User: The target is a stress responsive A/B barrel domain from Burkholderiales: MIRHIVMWRLQEQTGAGGKPAKIAEICAALRTCAGLPGVVGFEVATATDGLASNFDIVLDSRFADEAALDAYQNHPTHQAILPMIRAAVAERACVDYAY

The starting design is an 88-residue minibinder: SQQQQQQNLKLSKRTEKILKEIRKALRKYYPKETAEKYVDAYRELFYELEQKGKEKGNEKKAQKKIETILAAAAAIAAVAAAHHHHHQ

Here is the predicted structure of the unmutated complex.
């Protein structure tokens, strides 16, 4: 199986609702991908206030194999959320591993 | 460096029309500044898809994917904006 873990740190936010509103927006966008073909597990979480986190959002997702992960990443629904994420993100980290 | 390339990203006429539809959908939920940031990011994605389609001889497949992304983008904007409003 393949585990796909992604973390995002957001840019400073100047729009209405600030950073919390943008985090909620991105989490909602990410969750639109939870039911895509080949997804075995899909969890979205945000940093807990008061802990020493360097990132704001984490995706912890699981796929049966490399082909399932590739199909997910190329799916139009997944590609449709990327622009909104990229516009708000200062840094992205990702680790994919077999288990 | 991606920001520097954005000003020179030329799209096909059909994809420019799709990008205008995405802008219209985003403007239903977002102020001009936010919508334009998202439009710029969609332009980058569509440029990557068009270039990959040209390099691999799959231009029709790339165009179909761009059209499907339009429908998904409109739906995602509605969902994402609803969560944004709850935090205001």
């Amino acid at each position: 199986m393949i585990r796909h873990i992604v973390m995002w740190r957001l840019q400073e936010q100047t729009g209405a609702g600030g950073k919390p509103a943008k985090i909620a927006e991105i989490c909602a966008a990410l969750r639109t991908c939870a039911g895509l073909p080949g997804v075995v597990g899909f969890e979205v979480a945000t940093a807990t206030d008061g802990l020493a986190s360097n990132f704001d959002i984490v995706l912890d997702s699981r796929f049966a194999d490399e082909a399932a992960l590739d199909a997910y990443q190329n799916h139009p629904t997944h590609q449709a959320i990327l622009p909104m994420i990229r516009a708000a993100v200062a840094e992205r980290a990702c680790v994919d591993y077999a288990y | 460096s991606q920001q520097q390339q954005q000003q020179n990203l030329k799209l096909s006429k059909r994809t420019e029309k799709i990008l205008k539809e995405i802008r219209k959908a985003l403007r239903k939920y977002y102020p001009k500044e936010t919508a334009e940031k998202y439009v710029d990011a969609y332009r980058e994605l569509f440029y990557e898809l068009e270039q990959k389609g040209k390099e691999k001889g799959n231009e029709k497949k790339a165009q179909k994917k761009i059209e499907t992304i339009l429908a998904a983008a409109a739906a995602i904007a509605a969902v994402a904006a609803a969560h944004h409003h709850h935090h205001q």

Where do they meet?

Advisor: The binder rests mainly its third and fourth helices against two largely helical stretches of the target. One includes the charged Lys22 and Glu25. The other offers the nonpolar Pro76, Ala80, Pro83, Met84 and Ala87, alongside Gln79 and Arg86. All structures and outcomes here are computed, and none is confirmed by experiment.

User: What does p.Glu48Arg do to the starting binder?

Advisor: It is predicted to weaken binding. In helix 3, Glu48 forms a salt bridge with target Arg86. Arginine puts a positive charge beside that same residue, probably turning attraction into repulsion. The starting design remains the current lead.

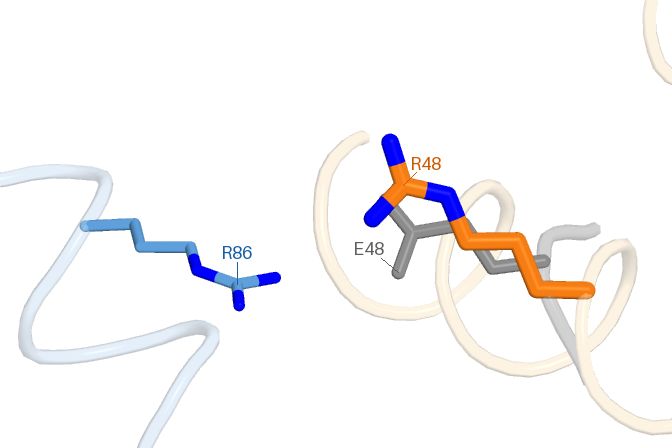
Binder p.Glu48Arg beside target Arg86, with the old side chain gray, the new one orange and the target residue blue. Each close-up shows one of several predicted models, with close polar atoms joined by dashes; some don't hold up in repeat predictions, and the text doesn't count them.

User: What about p.Ala41His?

Advisor: This variant outperforms the start in silico and becomes the current lead. Ala41, in helix 3, touches only target Pro83, whereas histidine also reaches Arg86 and Ala87. Binder Ile76 gains contact with target Met84 too. The ring plausibly covers surface that a methyl group cannot reach.

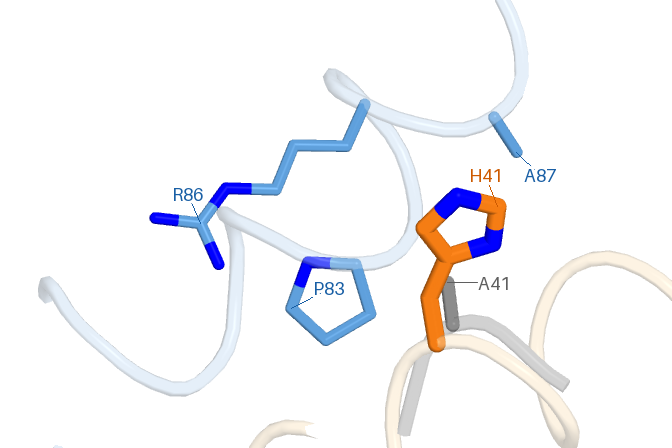
Binder p.Ala41His with target Pro83, Arg86 and Ala87.

User: How do p.Thr34Ile, p.Leu49Ala, p.Ala72Ile and p.Ile76Leu fare together?

Advisor: Predicted binding is greatly reduced, and the binder cannot be placed reliably. In the current lead, Thr34, Leu49 and Ala72 only graze the target, while Ile76 in helix 4 nestles among target Ala29, Thr32, Ala80, Ile81 and Met84. Changing its branching or adding bulk at 72 might spoil the fit, but no single substitution can be blamed.

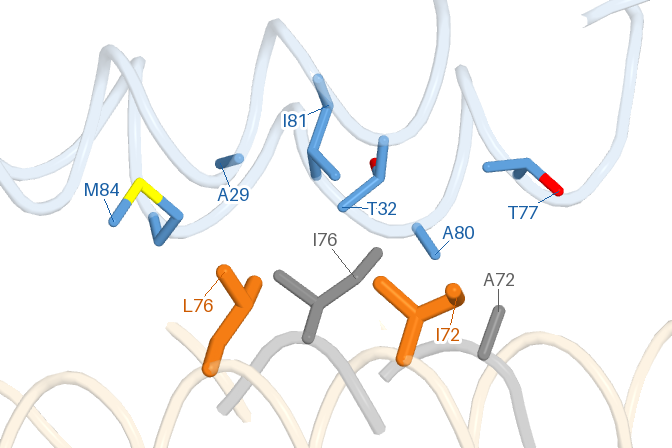
Binder p.Ile76Leu and p.Ala72Ile with target Ala29, Thr32, Thr77, Ala80, Ile81 and Met84.

User: And p.Ala73Glu?

Advisor: It underperforms badly in silico, leaving no dependable model of the complex. Ala73 in helix 4 lightly touches target Ala80. A longer, charged side chain may find neither room nor a polar partner on that nonpolar surface.

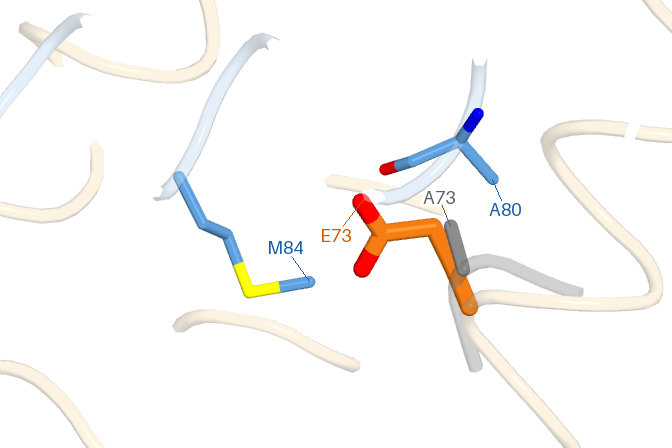
Binder p.Ala73Glu overlaid on the earlier design's pose, with target Ala80 and Met84.

User: What happens with p.Tyr29His?

Advisor: Predicted binding is improved, so His29 joins His41 in the current lead. Neither tyrosine nor histidine makes lasting contact with the target from this spot in helix 2, and binder His84 loses its hydrogen bond to target Glu25. The contacts do not explain the gain.

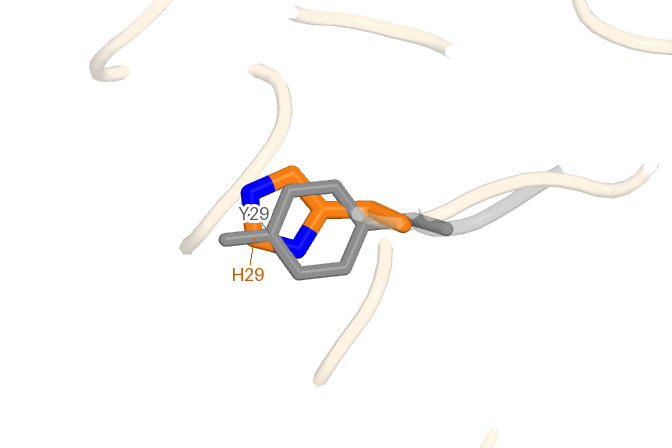
Binder p.Tyr29His, with no target residue near enough to draw.

User: How does p.Lys37Glu compare?

Advisor: Predicted binding is essentially unchanged, and the current lead keeps lysine. Lys37 in helix 3 hydrogen bonds to target Gln11 and the backbone of target Ala87, against which it also rests. Glutamate merely brushes Ala87, suggesting that those bonds bring little net benefit.

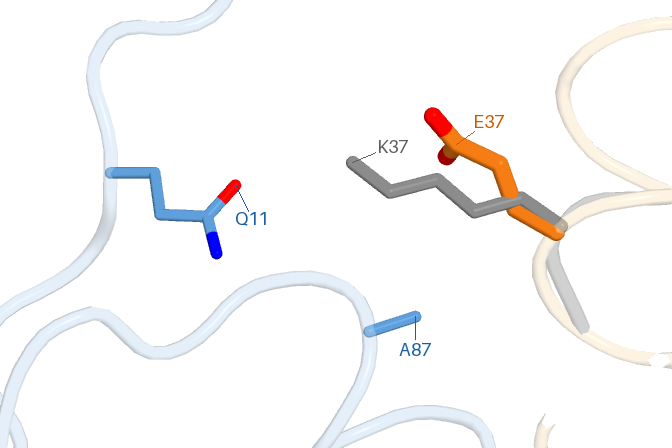
Binder p.Lys37Glu with target Gln11 and Ala87.

User: What about combining p.Leu45Pro, p.Lys65Gly, p.Ala72Val and p.Ala73Ile?

Advisor: The combination is predicted to weaken binding severely, and its placement is uncertain. In the current lead, Leu45 lies against target Gln79 and Pro83, Lys65 hydrogen bonds to the backbone of target Asn74, and both alanines skim the surface around target Ala80. Proline and glycine tend to destabilize helices, and branched side chains could crowd the interface, but these effects cannot be separated.

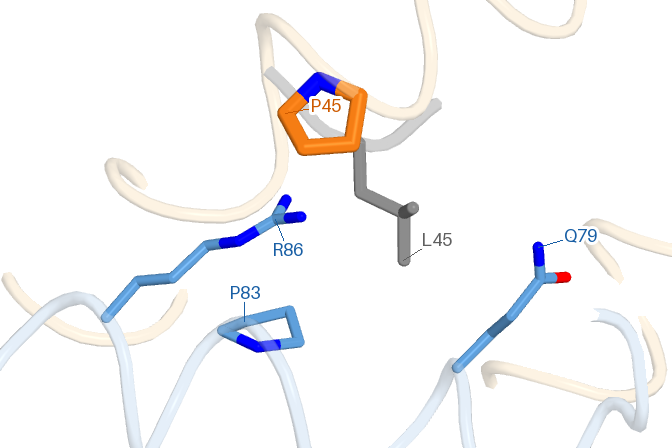
Binder p.Leu45Pro overlaid on the earlier design's pose, with target Gln79, Pro83 and Arg86.

User: And p.Lys65Arg?

Advisor: It performs about level with the current lead in silico and is not adopted. From helix 4, arginine keeps lysine's hydrogen bond to the backbone of target Asn74, and adds contact with target Pro76 and a hydrogen bond to Gln79. Extra contacts need not mean stronger predicted binding.

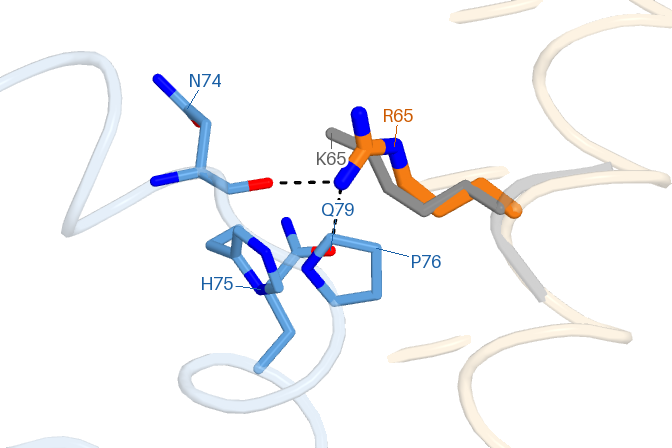
Binder p.Lys65Arg with target Asn74, His75, Pro76 and Gln79.

User: What comes of p.Lys37Glu, p.Lys65Arg, p.Thr68Glu and p.His84Ala together?

Advisor: This set is predicted to strengthen binding, and all four enter the current lead. Glu37 gives up lysine's hydrogen bonds but still rests on target Ala87. Arg65 retains the bond to target Asn74, lies along Pro76 and Gln79, and hydrogen bonds to the latter. Farther along helix 4, Glu68 touches target Pro76 as threonine does. Ala84 loses histidine's bond to the backbone of target Ala16 while staying against Ala21 and Glu25, and binder His87 gains contact with target Pro20.

The substitutions at 37 and 65 are each about neutral alone, so the gain may come from the other two or from the combination.

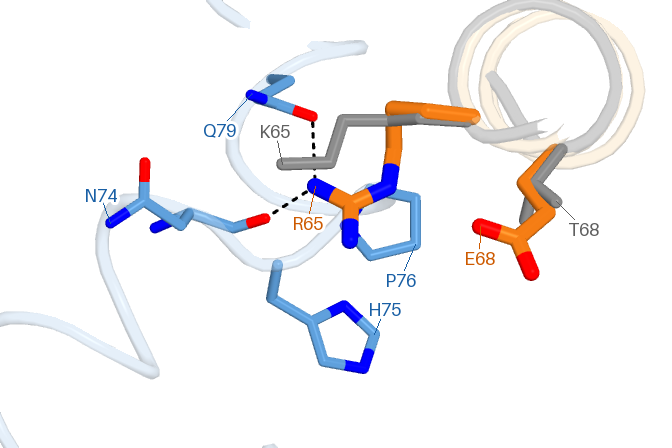
Binder p.Lys65Arg and p.Thr68Glu with target Asn74, His75, Pro76 and Gln79.

User: What does p.Tyr38Trp do?

Advisor: Predicted binding is sharply reduced. Tyr38 in helix 3 spans both stretches of the target, hydrogen bonding to Lys22 and Glu25 while leaning on Met84 and Ala87. Tryptophan keeps only the Met84 contact, and binder Arg65 no longer lies snugly against target Gln79. The missing hydroxyl and the larger ring may both matter.

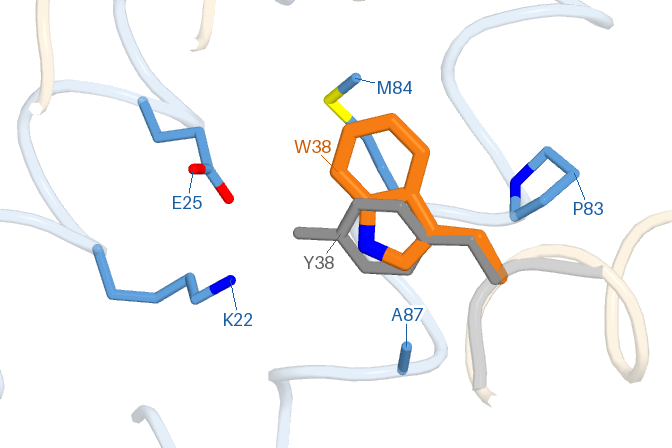
Binder p.Tyr38Trp with target Lys22, Glu25, Pro83, Met84 and Ala87.

User: And p.Tyr38Glu?

Advisor: It also underperforms by a wide margin in silico. Glutamate touches target Met84 but makes neither of tyrosine's hydrogen bonds, and target Glu25 may repel it. Binder Tyr42, Leu45 and Ile76 also lose packing against target Ala80, Pro83 and Thr32, respectively. Together, the two variants suggest that this position needs tyrosine's pairing of ring and hydroxyl.

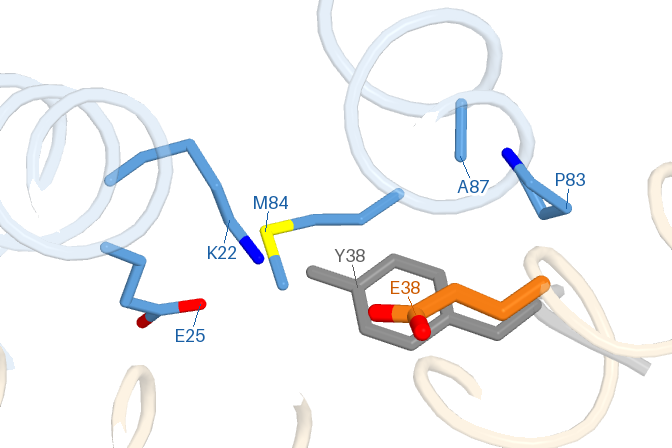
Binder p.Tyr38Glu with target Lys22, Glu25, Pro83, Met84 and Ala87.

User: How about p.His41Trp, p.Tyr42Arg, p.Glu68Arg and p.Ala77Met?

Advisor: They are predicted to weaken binding greatly, with no trustworthy arrangement of the two chains. In the current lead, His41 covers target Pro83, Arg86 and Ala87, while Tyr42 sits on target Ala80 and Pro83 and hydrogen bonds to the Ala80 backbone. Binder Glu68 meets target Pro76, and Ala77 grazes target Met84. Added bulk and positive charge could both interfere, though the individual effects are unknown.

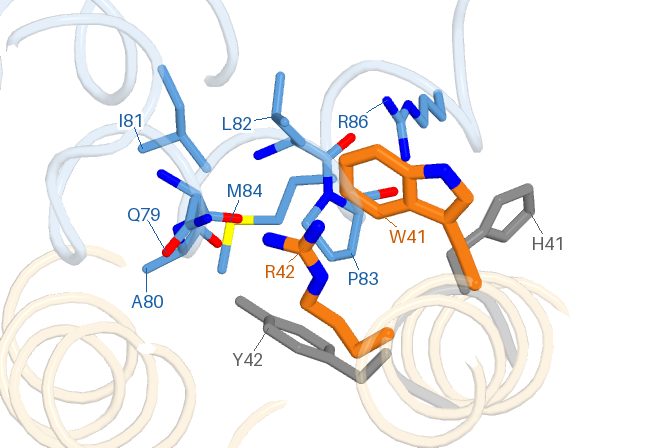
Binder p.His41Trp and p.Tyr42Arg overlaid on the earlier design's pose, with target Gln79 through Met84 and Arg86.

User: What about p.Glu37Pro, p.Tyr42Ser, p.Ala77Gly and p.Gln88Asn?

Advisor: This variant heavily underperforms the current lead in silico, and its position on the target is unresolved. It alters the residues that meet target Ala87, Ala80 and Pro83, and Met84, along with the terminal Gln88, which touches target Ala16. Serine lacks tyrosine's reach, and proline and glycine may loosen helices 3 and 4. Any of these could contribute.

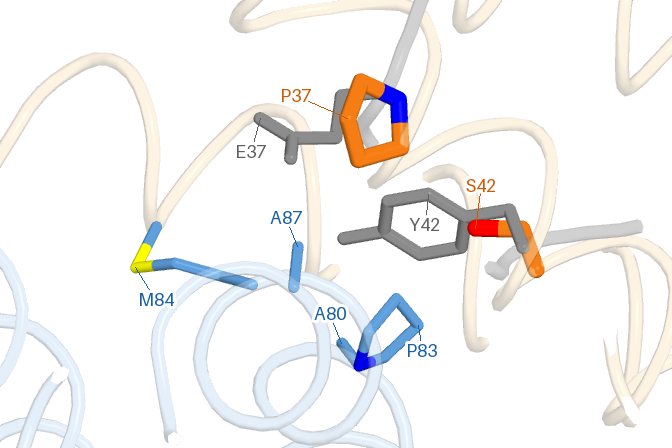
Binder p.Tyr42Ser and p.Glu37Pro with target Ala80, Pro83, Met84 and Ala87.

User: How does p.Leu49Ile fare?

Advisor: Predicted binding is about the same, so leucine stays. Either side chain just brushes target Gln79 from helix 3, although with isoleucine, binder Arg65 loses its close fit against that glutamine. This peripheral position seems to tolerate a change in branching.

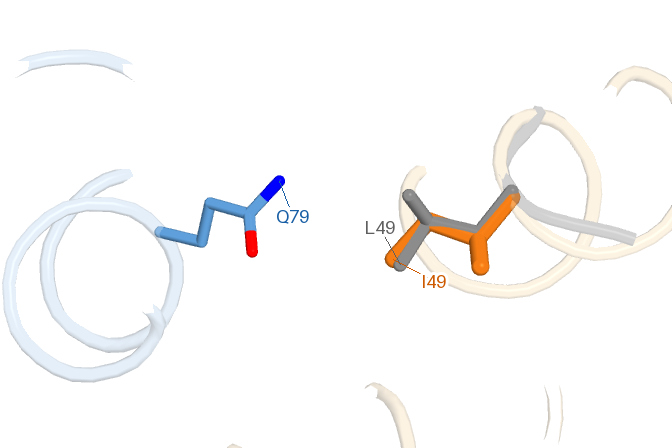
Binder p.Leu49Ile with target Gln79.

User: And p.Ala77Gly by itself?

Advisor: It is predicted to weaken binding. Alanine and glycine both make only glancing contact with target Met84, but binder Tyr42 loses packing against target Ala80, as does Arg65 against target Gln79. Glycine may make helix 4 more flexible and so unsettle contacts elsewhere.

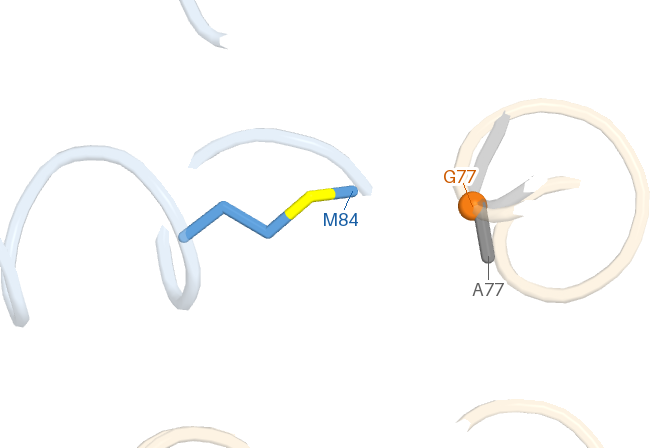
Binder p.Ala77Gly with target Met84.

User: What does p.Arg65His do?

Advisor: It leaves predicted binding roughly unchanged, and arginine stays. Histidine keeps the contact with target Pro76 and the hydrogen bond to Gln79, but loses arginine's bond to the Asn74 backbone and its packing along Gln79. That backbone bond appears dispensable in this setting.

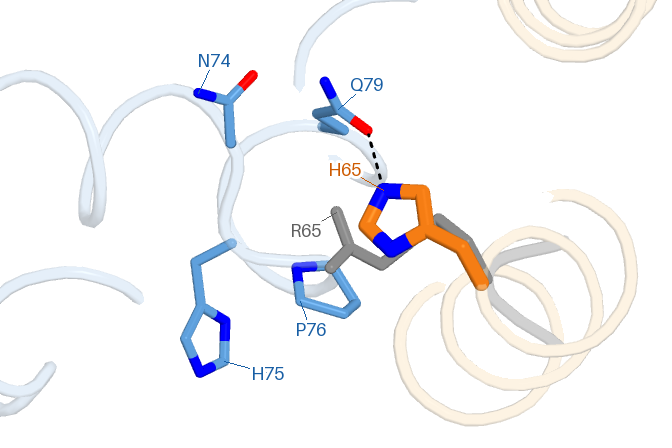
Binder p.Arg65His with target Asn74, His75, Pro76 and Gln79.

User: Which design is best overall?

Advisor: The one carrying p.Tyr29His, p.Lys37Glu, p.Ala41His, p.Lys65Arg, p.Thr68Glu and p.His84Ala. It far outperforms the start in silico, and its interface is predicted with confidence.

Its sequence is: SQQQQQQNLKLSKRTEKILKEIRKALRKHYPKETAEEYVDHYRELFYELEQKGKEKGNEKKAQKRIEEILAAAAAIAAVAAAHAHHHQ

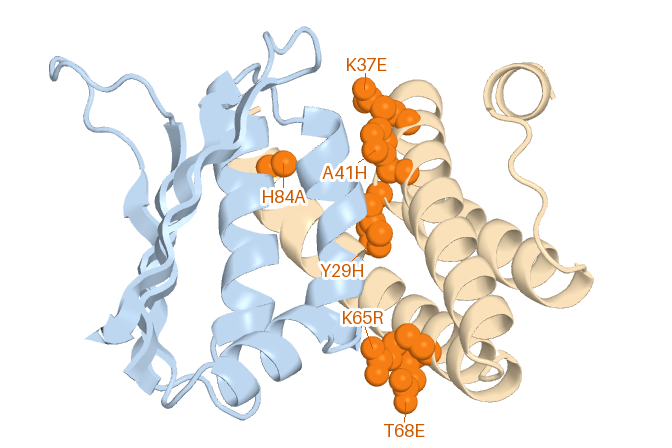
The whole final complex, with the target pale blue, the binder pale orange and side chains that differ from the start as orange spheres.

User: What does this target want from a binder?

Advisor: The predictions favor covering the target's nonpolar surface from Pro76 to Ala87 while offering hydrogen bonds to its Lys22 and Glu25. Binder Tyr38 does both and is the clearest requirement. Histidine is favored over alanine at binder position 41, and glutamate over arginine at 48, near target Arg86.

Binder Tyr30 and Tyr42 supply rings and hydrogen bonds to the modelled interface, and Leu45, Ile69 and Ile76 supply hydrophobic contact, though none is varied alone. Position 65 accepts lysine, arginine or histidine, all able to donate hydrogen bonds, and 37 tolerates either charge. Glu68 and Ala84 are supported only as part of a set, and His29 is favored for no evident reason.

The predictions disfavor tryptophan or glutamate at binder position 38, arginine at 48, glutamate at 73 and glycine at 77. They also argue against combinations that put proline into the contacting helices or enlarge the alanines facing the target at 72, 73 and 77.